Engineer: The target is flagellar protein FliT from Paenibacillus: MDNPIVTLKCATDKIMKGLNELSYEELEQFIEDREKLINMLPDFFETHSITLEDKNDLEYILNYDIALQDRMNHLKAEAAIWLAQRSVAKSQRNAYDSKYSSDSVLMDKRE

The starting antibody Fv, numbered sequentially along each chain, is: VH: QVQLVQSGAEVKKPGASVKVSCKAFGYTFTYYLIHWVRQAPGQGLEWVGWIIPLADITNYAQKFQGRVTMTRDTSISTAYMELSRLRSDDTAVYYCARAKPFAGYFKIWGQGTMVTVSS VL: DIQMTQSPSSVSASVGDRVTIACRASESVNYSLNWYQQRPGKAPQLLIYAALFLQSGVPSRFSGSGSGTDFTLTINSLQPEDFATYYCQQSRSLHLTFGGGTKLEIK

Backbone model:
Amino acid sequence: MDNPIVTLKCATDKIMKGLNELSYEELEQFIEDREKLINMLPDFFETHSITLEDKNDLEYILNYDIALQDRMNHLKAEAAIWLAQRSVAKSQRNAYDSKYSSDSVLMDKRE
Amino acid sequence: QVQLVQSGAEVKKPGASVKVSCKAFGYTFTYYLIHWVRQAPGQGLEWVGWIIPLADITNYAQKFQGRVTMTRDTSISTAYMELSRLRSDDTAVYYCARAKPFAGYFKIWGQGTMVTVSS
Amino acid sequence: DIQMTQSPSSVSASVGDRVTIACRASESVNYSLNWYQQRPGKAPQLLIYAALFLQSGVPSRFSGSGSGTDFTLTINSLQPEDFATYYCQQSRSLHLTFGGGTKLEIK
């Protein structure tokens, strides 16, 4: 089994090159994929000693988690504001509630 | 039910050390960070640091560098914070709190551990 | 470290009032700003995350607004259970910091 930290680091470097150009959905998908890799770490390290290089790579990855979180918060806030404005307009026209309600746009990966 | 349960109150003399425990229930301990936050009587919240239990990686607020040590025992899902060379101004409630790497906020807090430092 | 300043440090209000609490950061934290409520003798509880979003189970009379350096927590139609201390907290950096708190007291 390849070291999941190496995969995480490579994926992080790739996404950071285009971070400001990602859509909310693209960034959300990346975060979901990243969480899957993080969840593999306990099993990997049951049979493999964590090295100093592994710890350094995790710290590197975590420093970028701040930027990823910040970008996600920004995109989420923009979408919520947009939907709130559209929801008001729909209400004024007696519009039927749509799939683009603030809850739909604020789709956390989930429940 | 997800919860963090902390060890009981401690009374210490200046110069001593204290070690507070935080036991996790109802979730996979190694998937989350544990933060430590303290609150002196009548005062606000002060971040002490975090630990990544999976890899025993820590990060401490500069104020506590050299005096705090955060550890864990993954076999019993327990995090620890040890503060050495105690002073009277270390008297506080010490909380542990759980965070996802991406969240940056704390939904799950321990009940707090009062540490009193007096001569 | 990013300094978080809350104002006022305390406020007296009556049940049914509208209250606003301000939080200012020493540098931009974008939307990475959270709000907590702490009742006496209890651990803090998350109210609002990412500046704008209510945590599950939080009454809709609470709302957050702002971005960058200036943020507001608003409580519409105060209830008896809302008399507590409120803290903002930034997560823009690995070294998390909290505001000094705003104590909301019954008039």
């Amino acid at each position: 089994m390849d070291n999941p930290i190496v995969t995480l680091k490579c994926a992080t470097d790739k996404i950071m090159k285009g971070l400001n150009e990602l859509s909310y959905e693209e960034l959300e998908q990346f975060i979901e994929d990243r969480e899957k890799l993080i969840n593999m770490l306990p099993d990997f390290f049951e049979t493999h000693s964590i090295t100093l290089e592994d710890k350094n790579d995790l710290e590197y990855i975590l420093n970028y988690d701040i930027a990823l979180q910040d970008r996600m918060n920004h995109l989420k806030a923009e979408a919520a504001i947009w939907l709130a404005q559209r929801s008001v307009a729909k209400s004024q026209r007696n519009a039927y509630d749509s799939k683009y309600s603030s809850d739909s746009v604020l789709m956390d990966k989930r429940e | 039910q997800v919860q963090l349960v902390q060890s009981g109150a401690e009374v210490k003399k200046p110069g001593a050390s204290v070690k507070v425990s935080c036991k996790a229930f109802g979730y996979t301990f190694t998937y989350y960070l544990i933060h430590w936050v303290r609150q002196a009587p009548g005062q606000g919240l002060e971040w002490v640091g975090w630990i990544i239990p999976l890899a025993d990686i820590t990060n401490y607020a500069q104020k506590f560098q050299g005096r705090v040590t955060m550890t864990r025992d993954t076999s019993i899902s327990t995090a620890y914070m040890e503060l050495s060379r105690l002073r009277s101004d270390d008297t506080a409630v010490y909380y542990c709190a759980r965070a996802k790497p991406f969240a940056g906020y704390f939904k799950i807090w321990g009940q707090g551990t009062m540490v009193t430092v007096s001569s | 470290d990013i300094q978080m300043t809350q104002s006022p440090s305390s406020v007296s209000a009556s049940v049914g009032d509208r209250v606003t609490i301000a939080c200012r950061a020493s540098e931009s934290v974008n939307y990475s700003l959270n709000w907590y409520q702490q009742r006496p003798g209890k651990a803090p509880q998350l109210l609002i995350y990412a500046a704008l979003f209510l945590q599950s189970g939080v009454p809709s009379r609470f709302s957050g607004s702002g971005s960058g350096t200036d943020f507001t927590l608003t409580i519409n139609s105060l209830q008896p259970e809302d008399f507590a201390t409120y803290y903002c907290q930034q997560s823009r950096s690995l070294h998390l910091t909290f505001g000094g708190g705003t104590k909301l007291e019954i008039k």

Analyst: Every structure and binding outcome here comes from computation rather than measurement.

Engineer: I'm thinking about heavy Y31K+G104R. Heavy Tyr31 rests on target Asn39 and Pro42, and the backbone of heavy Gly104 hydrogen-bonds to target Gln69. Worth it?

Analyst: Probably, yes. A gain in binding is predicted, and this becomes the running best. Lys31 keeps the same partners, while Arg104 trades the backbone bond for a salt bridge to target Asp65. That charge pairing may help, but neither replacement can be credited alone.

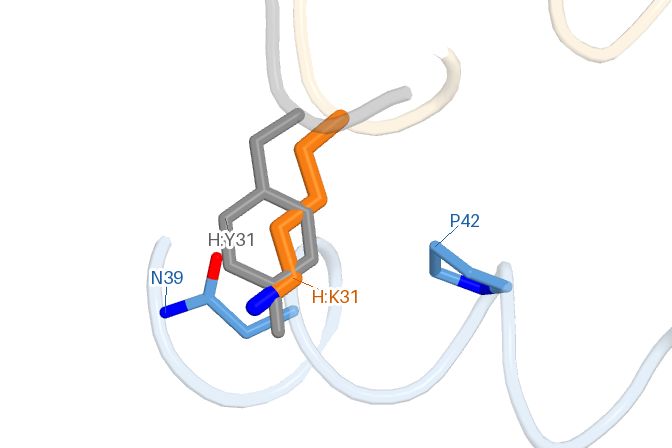
Heavy Y31K, with the old side chain gray, the new one orange, and target Asn39 and Pro42 blue. In every panel, a dashed line is a polar contact in that particular model; the text counts only contacts that most of the models share.

Engineer: Heavy R104N+light Y31V changes that arginine and a tyrosine lying against target Asn73, His74 and Ala77. Is it likely to gain or lose affinity?

Analyst: It is predicted to lose a great deal. Asn104 has no lasting contact, Val31 misses target Ala77, and heavy Lys100 loses its salt bridge to target Glu35. Shorter reach at either position could contribute.

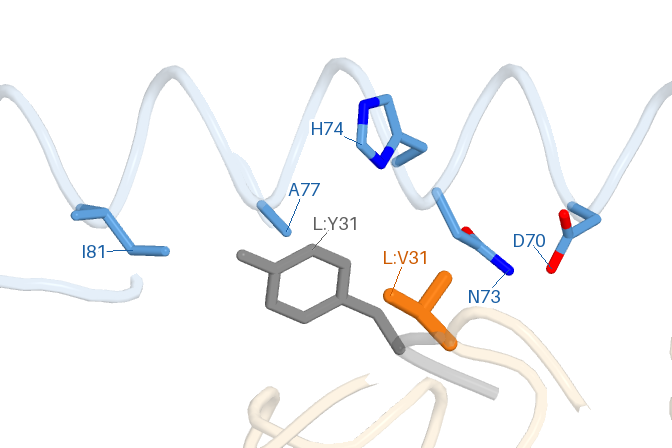
Light Y31V beside target Asn73, His74 and Ala77.

Engineer: Heavy Phe102, in CDR-H3, touches target Ile31, Asp65, Leu68, Gln69 and Met72. Does F102L favour binding or disfavour it?

Analyst: Neither, the prediction suggests, so phenylalanine stays. Leu102 meets target Ile31, Arg34, Asp65 and Leu68, and its backbone bonds to Gln69. Leucine seems an adequate hydrophobic substitute. The heavy Arg104 salt bridge disappears, suggesting it is not essential.

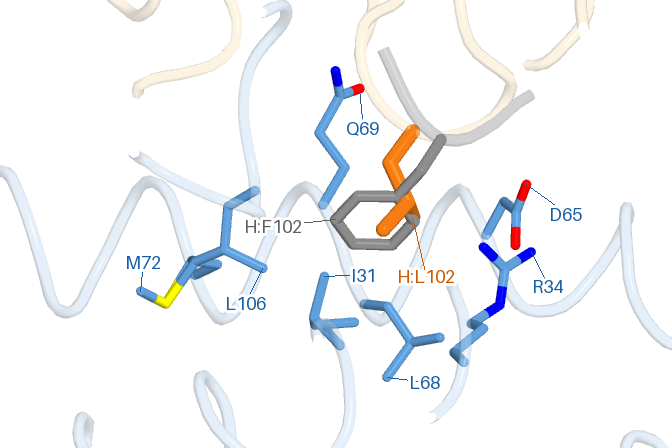
Heavy F102L among target Ile31, Arg34, Asp65, Leu68, Gln69 and Met72.

Engineer: Heavy Ala55 grazes target Ile50, Lys55 and Leu58, while light Phe53 covers target Lys76, Ala77 and Ala80. Is heavy A55Y+light F53S worth synthesizing for tighter binding?

Analyst: No, it is predicted to bind far worse. Its placement is too uncertain to read contacts from. Serine would give up a broad nonpolar surface and tyrosine may crowd its site, but both ideas are conjecture.

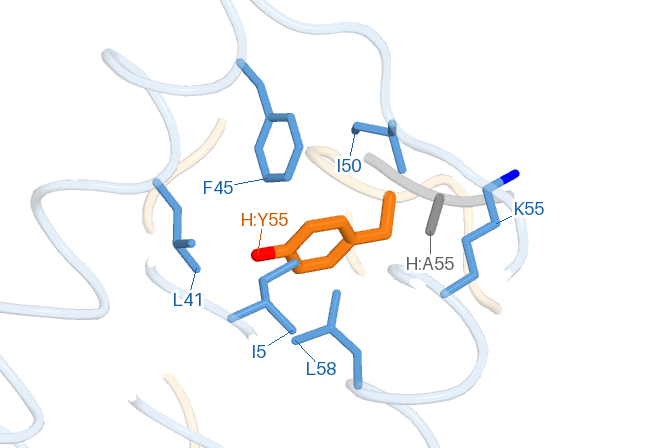
Heavy A55Y near target Phe45, Ile50, Lys55 and Leu58.

Engineer: How about light Y31N alone, replacing the CDR-L1 ring on target Asn73, His74 and Ala77? Worth it?

Analyst: Probably not; binding is predicted to fall. Of those partners, Asn31 retains only Asn73. A short polar side chain probably cannot cover this helix as the ring does.

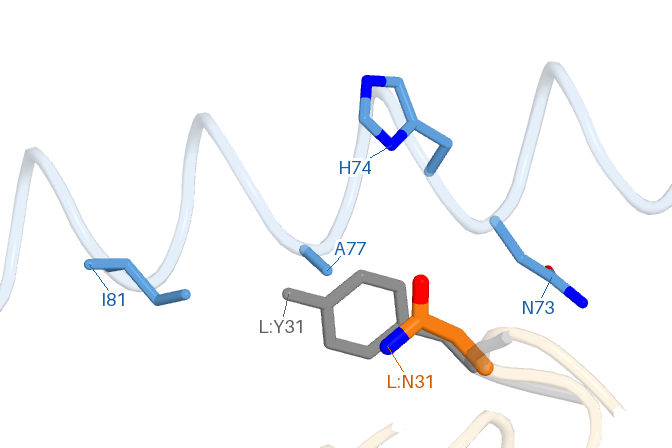
Light Y31N with target Asn73, His74, Ala77 and Ile81.

Engineer: Heavy P101I+light Y31T changes the same tyrosine and a proline that skims target Ile38, Leu62 and Asp65. Should affinity rise or fall?

Analyst: Likely neither; predicted affinity holds, and the running best stands. Ile101 settles against target Ile38, while Thr31 hardly reaches target Asn73. The antibody shifts, moving heavy Phe102 onto target Ile38, Ile61 and Leu62. That new packing may offset what is lost.

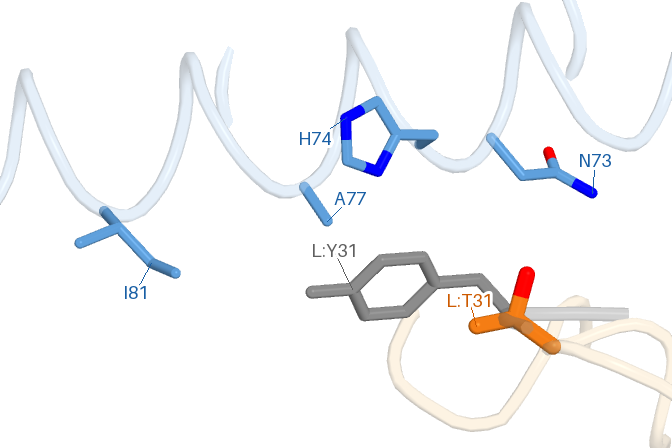
Light Y31T alongside target Asn73, His74, Ala77 and Ile81.

Engineer: Heavy Ile57, in CDR-H2, lies against target Lys55, Leu58 and Glu59. Does I57E favour binding or disfavour it?

Analyst: It strongly disfavours it in the prediction, and no reliable bound arrangement emerges. Plausibly, glutamate sacrifices hydrophobic packing while bringing negative charge close to target Glu59.

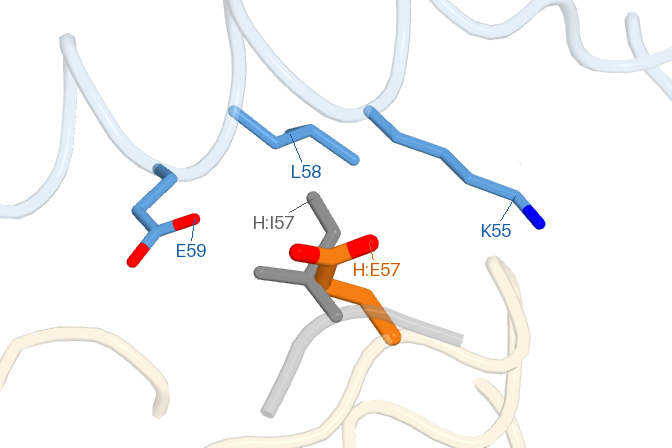
Heavy I57E beside target Lys55, Leu58 and Glu59.

Engineer: Light Ala50, in CDR-L2, sits on target Asn73. Is A50Y worth making for tighter binding?

Analyst: No, it is expected to bind worse. Tyr50 reaches target Gln69 as well as Asn73, but heavy Phe102 loses target Ile31, Leu68 and Gln69. The added bulk seems to disturb the neighbouring loop's fit.

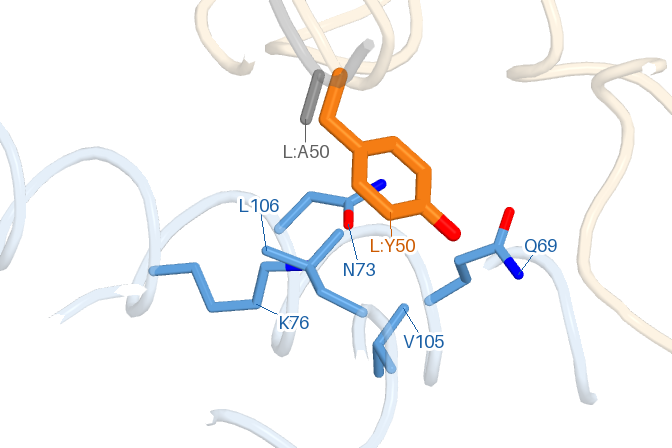
Light A50Y near target Gln69, Asn73 and Lys76.

Engineer: I'm considering heavy A55I+F102T. The alanine only brushes target Ile50, Lys55 and Leu58, and the phenylalanine occupies the patch around target Ile31, Leu68 and Met72. Worth it?

Analyst: Probably not; binding is predicted to fall sharply. Ile55 packs against target Ile50 and Leu58, but Thr102 makes only glancing contacts, and heavy Ile57 loses target Leu58. Threonine may be too small and polar, though the two effects cannot be separated.

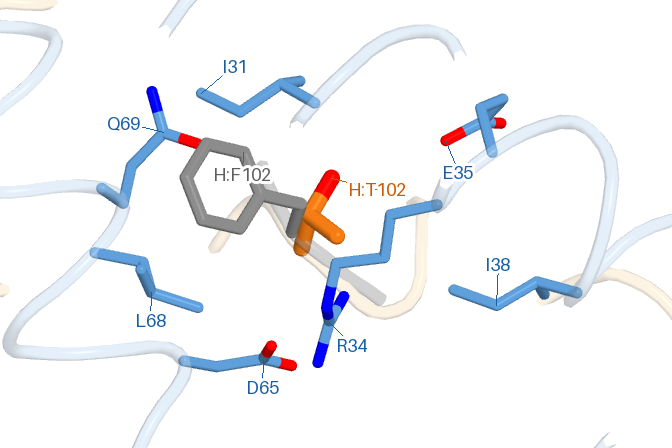
Heavy F102T among target Ile31, Arg34, Asp65, Leu68 and Gln69.

Engineer: Heavy I57D+A103L replaces the isoleucine on target Lys55, Leu58 and Glu59, and an alanine just within reach of target Gln69. Gain or loss of affinity?

Analyst: A large loss is predicted, with no dependable placement on the target. Aspartate may share glutamate's problem at heavy position 57, while the leucine's part is unknown.

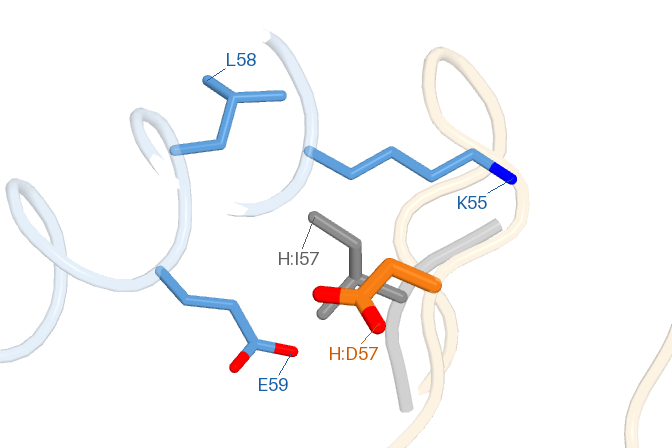
Heavy I57D with target Lys55, Leu58 and Glu59.

Engineer: Heavy I57R+light F53Y changes that isoleucine again, plus the ring over target Lys76, Ala77 and Ala80. Does this favour binding?

Analyst: It is predicted to disfavour it heavily. The complex is too uncertain for contacts to explain why. Another charge at heavy position 57 is a suspect, but the added hydroxyl could also matter.

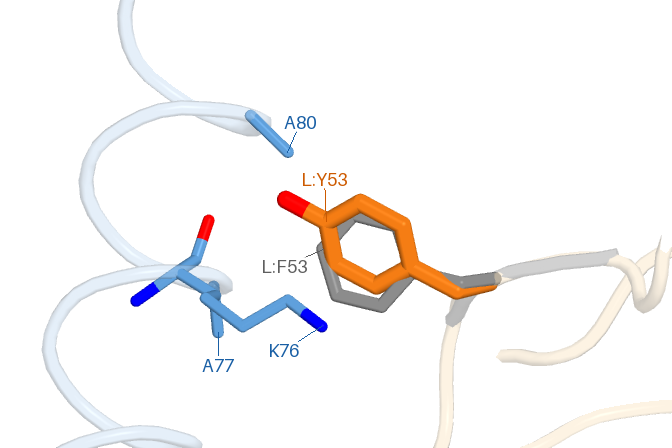
Light F53Y, laid onto the earlier design's pose, with target Lys76, Ala77 and Ala80.

Engineer: Heavy Ala103 grazes target Gln69, and heavy Tyr105 has no consistent target partner. Is A103Q+Y105E worth synthesizing for tighter binding?

Analyst: Yes, likely worth it. Predicted binding improves, making this mutant the running best. Gln103 still only grazes target Gln69, but Glu105 hydrogen-bonds to it, and heavy Arg104 gains packing and a backbone bond there. A better polar fit around Gln69 may explain the pair's gain.

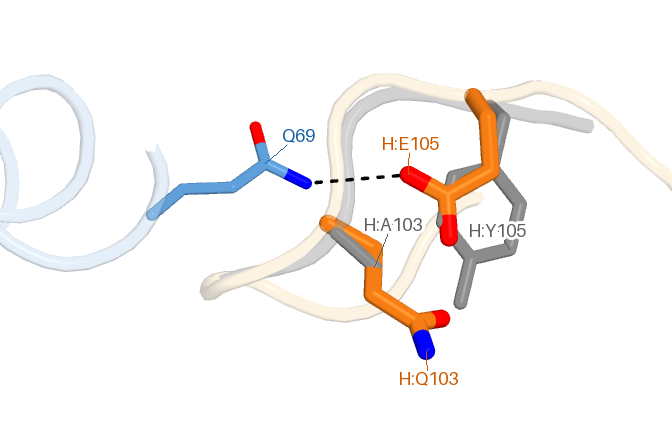
Heavy A103Q+Y105E beside target Gln69.

Engineer: Heavy Ile57 now rests on target Lys55 and Leu58. I'm thinking about I57L. Worth it?

Analyst: Not for binding; no change is expected, so isoleucine stays. Leu57 keeps target Lys55 and lets go of Leu58. A similar nonpolar side chain appears to be tolerated despite its different branching.

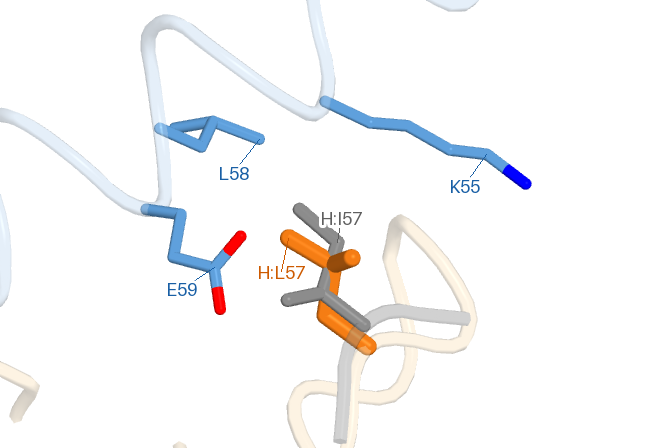
Heavy I57L near target Lys55, Leu58 and Glu59.

Engineer: Heavy Ile52, also in CDR-H2, touches target Leu62. Is I52Y likely to gain or lose affinity?

Analyst: A large gain is predicted, and it becomes the running best. Tyr52 spans target Leu58 and Leu62. Nearby, heavy Trp50 picks up target Leu62 and the heavy Asp56 backbone bonds to target Lys55. The ring probably fills out this hydrophobic helix face and seats the loop better.

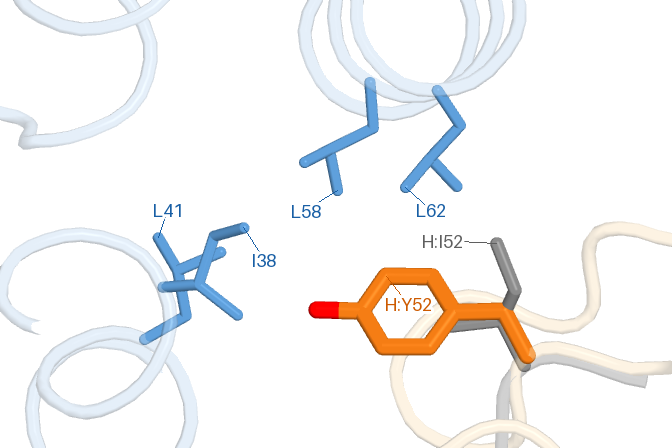
Heavy I52Y with target Ile38, Leu41, Leu58 and Leu62.

Engineer: Light Ser32 hydrogen-bonds to target Asp70 and Asn73, and light Leu52 lies on target Ala77 and Ile81. Does S32T+L52D favour binding or disfavour it?

Analyst: It disfavours it greatly, by prediction. Thr32 loses both bonds and leans on target Gln69, Asp52 finds no stable partner, and the antibody shifts. The extra methyl may upset a tight polar site, and aspartate is a poor match for a nonpolar patch. Either could be responsible.

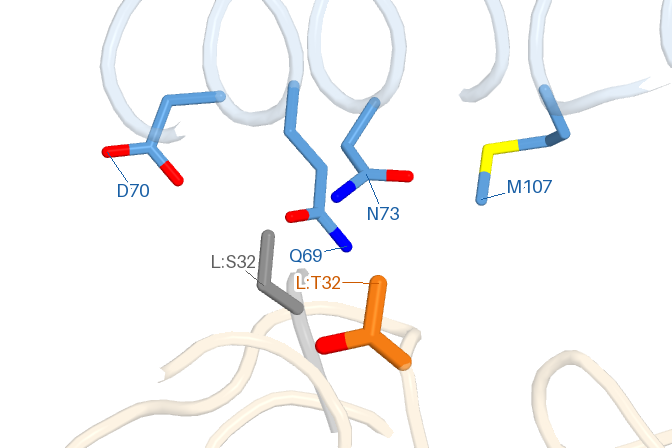
Light S32T beside target Gln69, Asp70 and Asn73.

Engineer: Heavy Ile57 currently contacts target Lys55, Leu58 and Glu59, and light Tyr31 covers target Asn73, Ala77 and Ile81. Is heavy I57R+light Y31K worth making?

Analyst: No, it is predicted to bind much worse. Arg57 gains a hydrogen bond to target Asn56 and a salt bridge to Glu59 but leaves Leu58, while Lys31 loses target Ile81. The new polar links apparently fail to repay the lost packing.

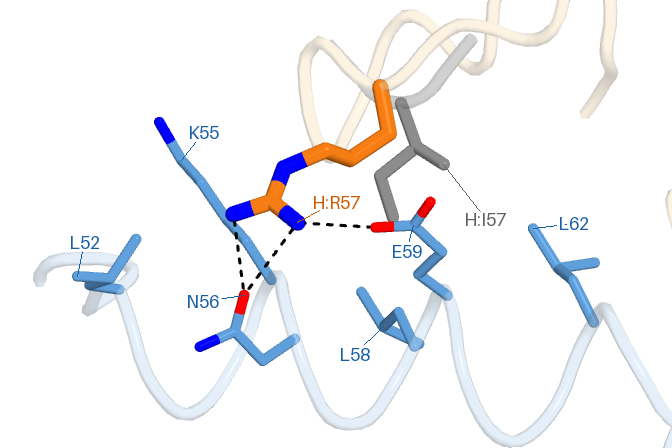
Heavy I57R among target Lys55, Asn56, Leu58 and Glu59.

Engineer: What about heavy D56T, where the aspartate's backbone bonds to target Lys55? Worth it?

Analyst: Not for binding; it is expected to stay about level, and aspartate is kept. Thr56 only brushes target Lys55, so that bond probably contributes little.

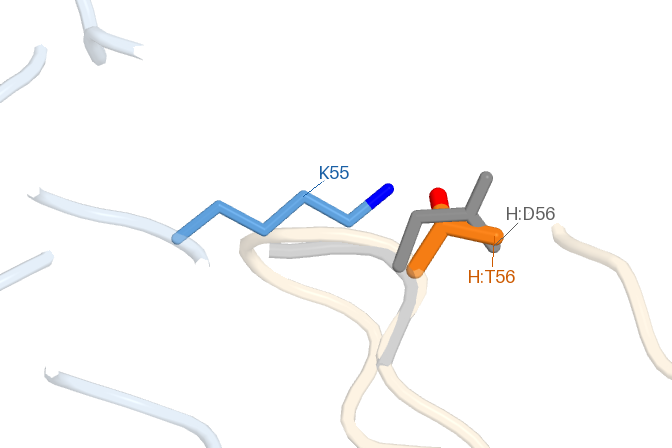
Heavy D56T next to target Lys55.

Engineer: Heavy Ala55 still skims target Ile50, Lys55 and Leu58. Would A55Y alone gain or lose affinity?

Analyst: It is predicted to lose affinity. Tyr55 packs against those residues and target Phe45, while the heavy Asp56 backbone bond goes. Since D56T sheds that bond harmlessly, the contacts don't explain the loss, though the ring might strain the loop.

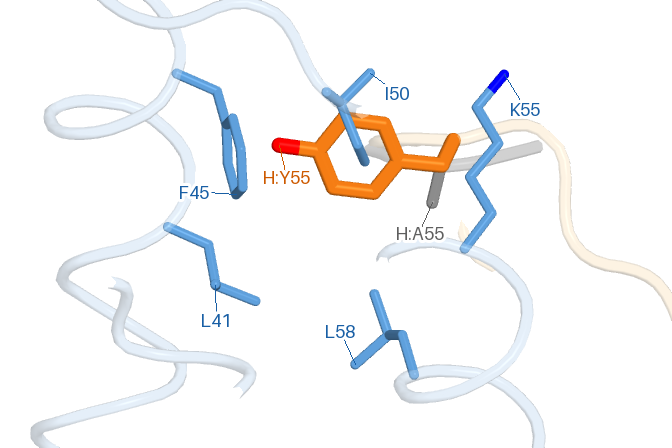
Heavy A55Y with target Leu41, Phe45, Ile50, Lys55 and Leu58.

Engineer: Which design is best overall?

Analyst: The one carrying heavy Y31K+I52Y+A103Q+G104R+Y105E, with the light chain unchanged. It is predicted to bind far better than the start, with a confidently modelled interface: VH: QVQLVQSGAEVKKPGASVKVSCKAFGYTFTKYLIHWVRQAPGQGLEWVGWIYPLADITNYAQKFQGRVTMTRDTSISTAYMELSRLRSDDTAVYYCARAKPFQREFKIWGQGTMVTVSS VL: DIQMTQSPSSVSASVGDRVTIACRASESVNYSLNWYQQRPGKAPQLLIYAALFLQSGVPSRFSGSGSGTDFTLTINSLQPEDFATYYCQQSRSLHLTFGGGTKLEIK

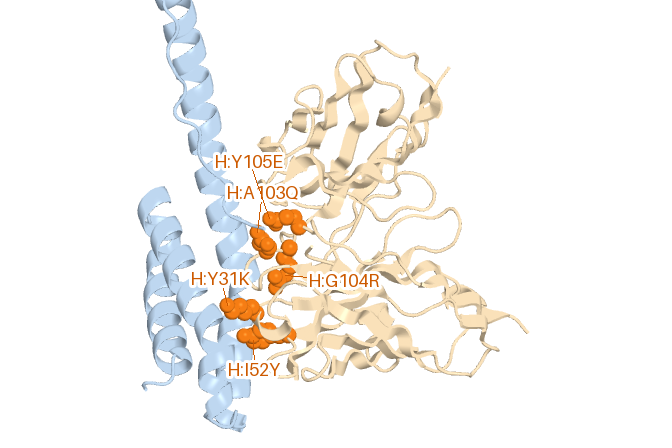
The whole final complex, with the target pale blue, the binder pale orange and side chains that differ from the start as orange spheres.

Engineer: So what does this target want from a binder?

Analyst: The predictions favour hydrophobic packing along its helices, with polar partners around target Gln69, Asp70 and Asn73. On the heavy chain, Tyr52 over target Leu58 and Leu62 is the clearest single gain. Position 57 suits isoleucine or leucine, and position 102 suits phenylalanine or leucine against target Ile31 and Leu68. Heavy Lys31 with Arg104, and Gln103 with Glu105, are supported only as pairs. In the final model, Arg104 rests on target Ile66, while Glu105 bonds to target Gln69 and forms a salt bridge with target Arg110, despite the like charge of nearby Asp108.

On the light chain, the favoured design keeps Tyr31, Leu52 and Phe53 as a broad, mostly nonpolar cover around target Ala77. Light Asn30, Ser32 and Arg92 supply hydrogen bonds and a salt bridge to target Asp70.

The predictions argue against tyrosine in place of the small alanines at heavy 55 and light 50, and against asparagine at light 31. They also discourage charge at heavy 57, although only glutamate is assessed alone. Extra contacts are a poor bargain when they cost packing that already fits.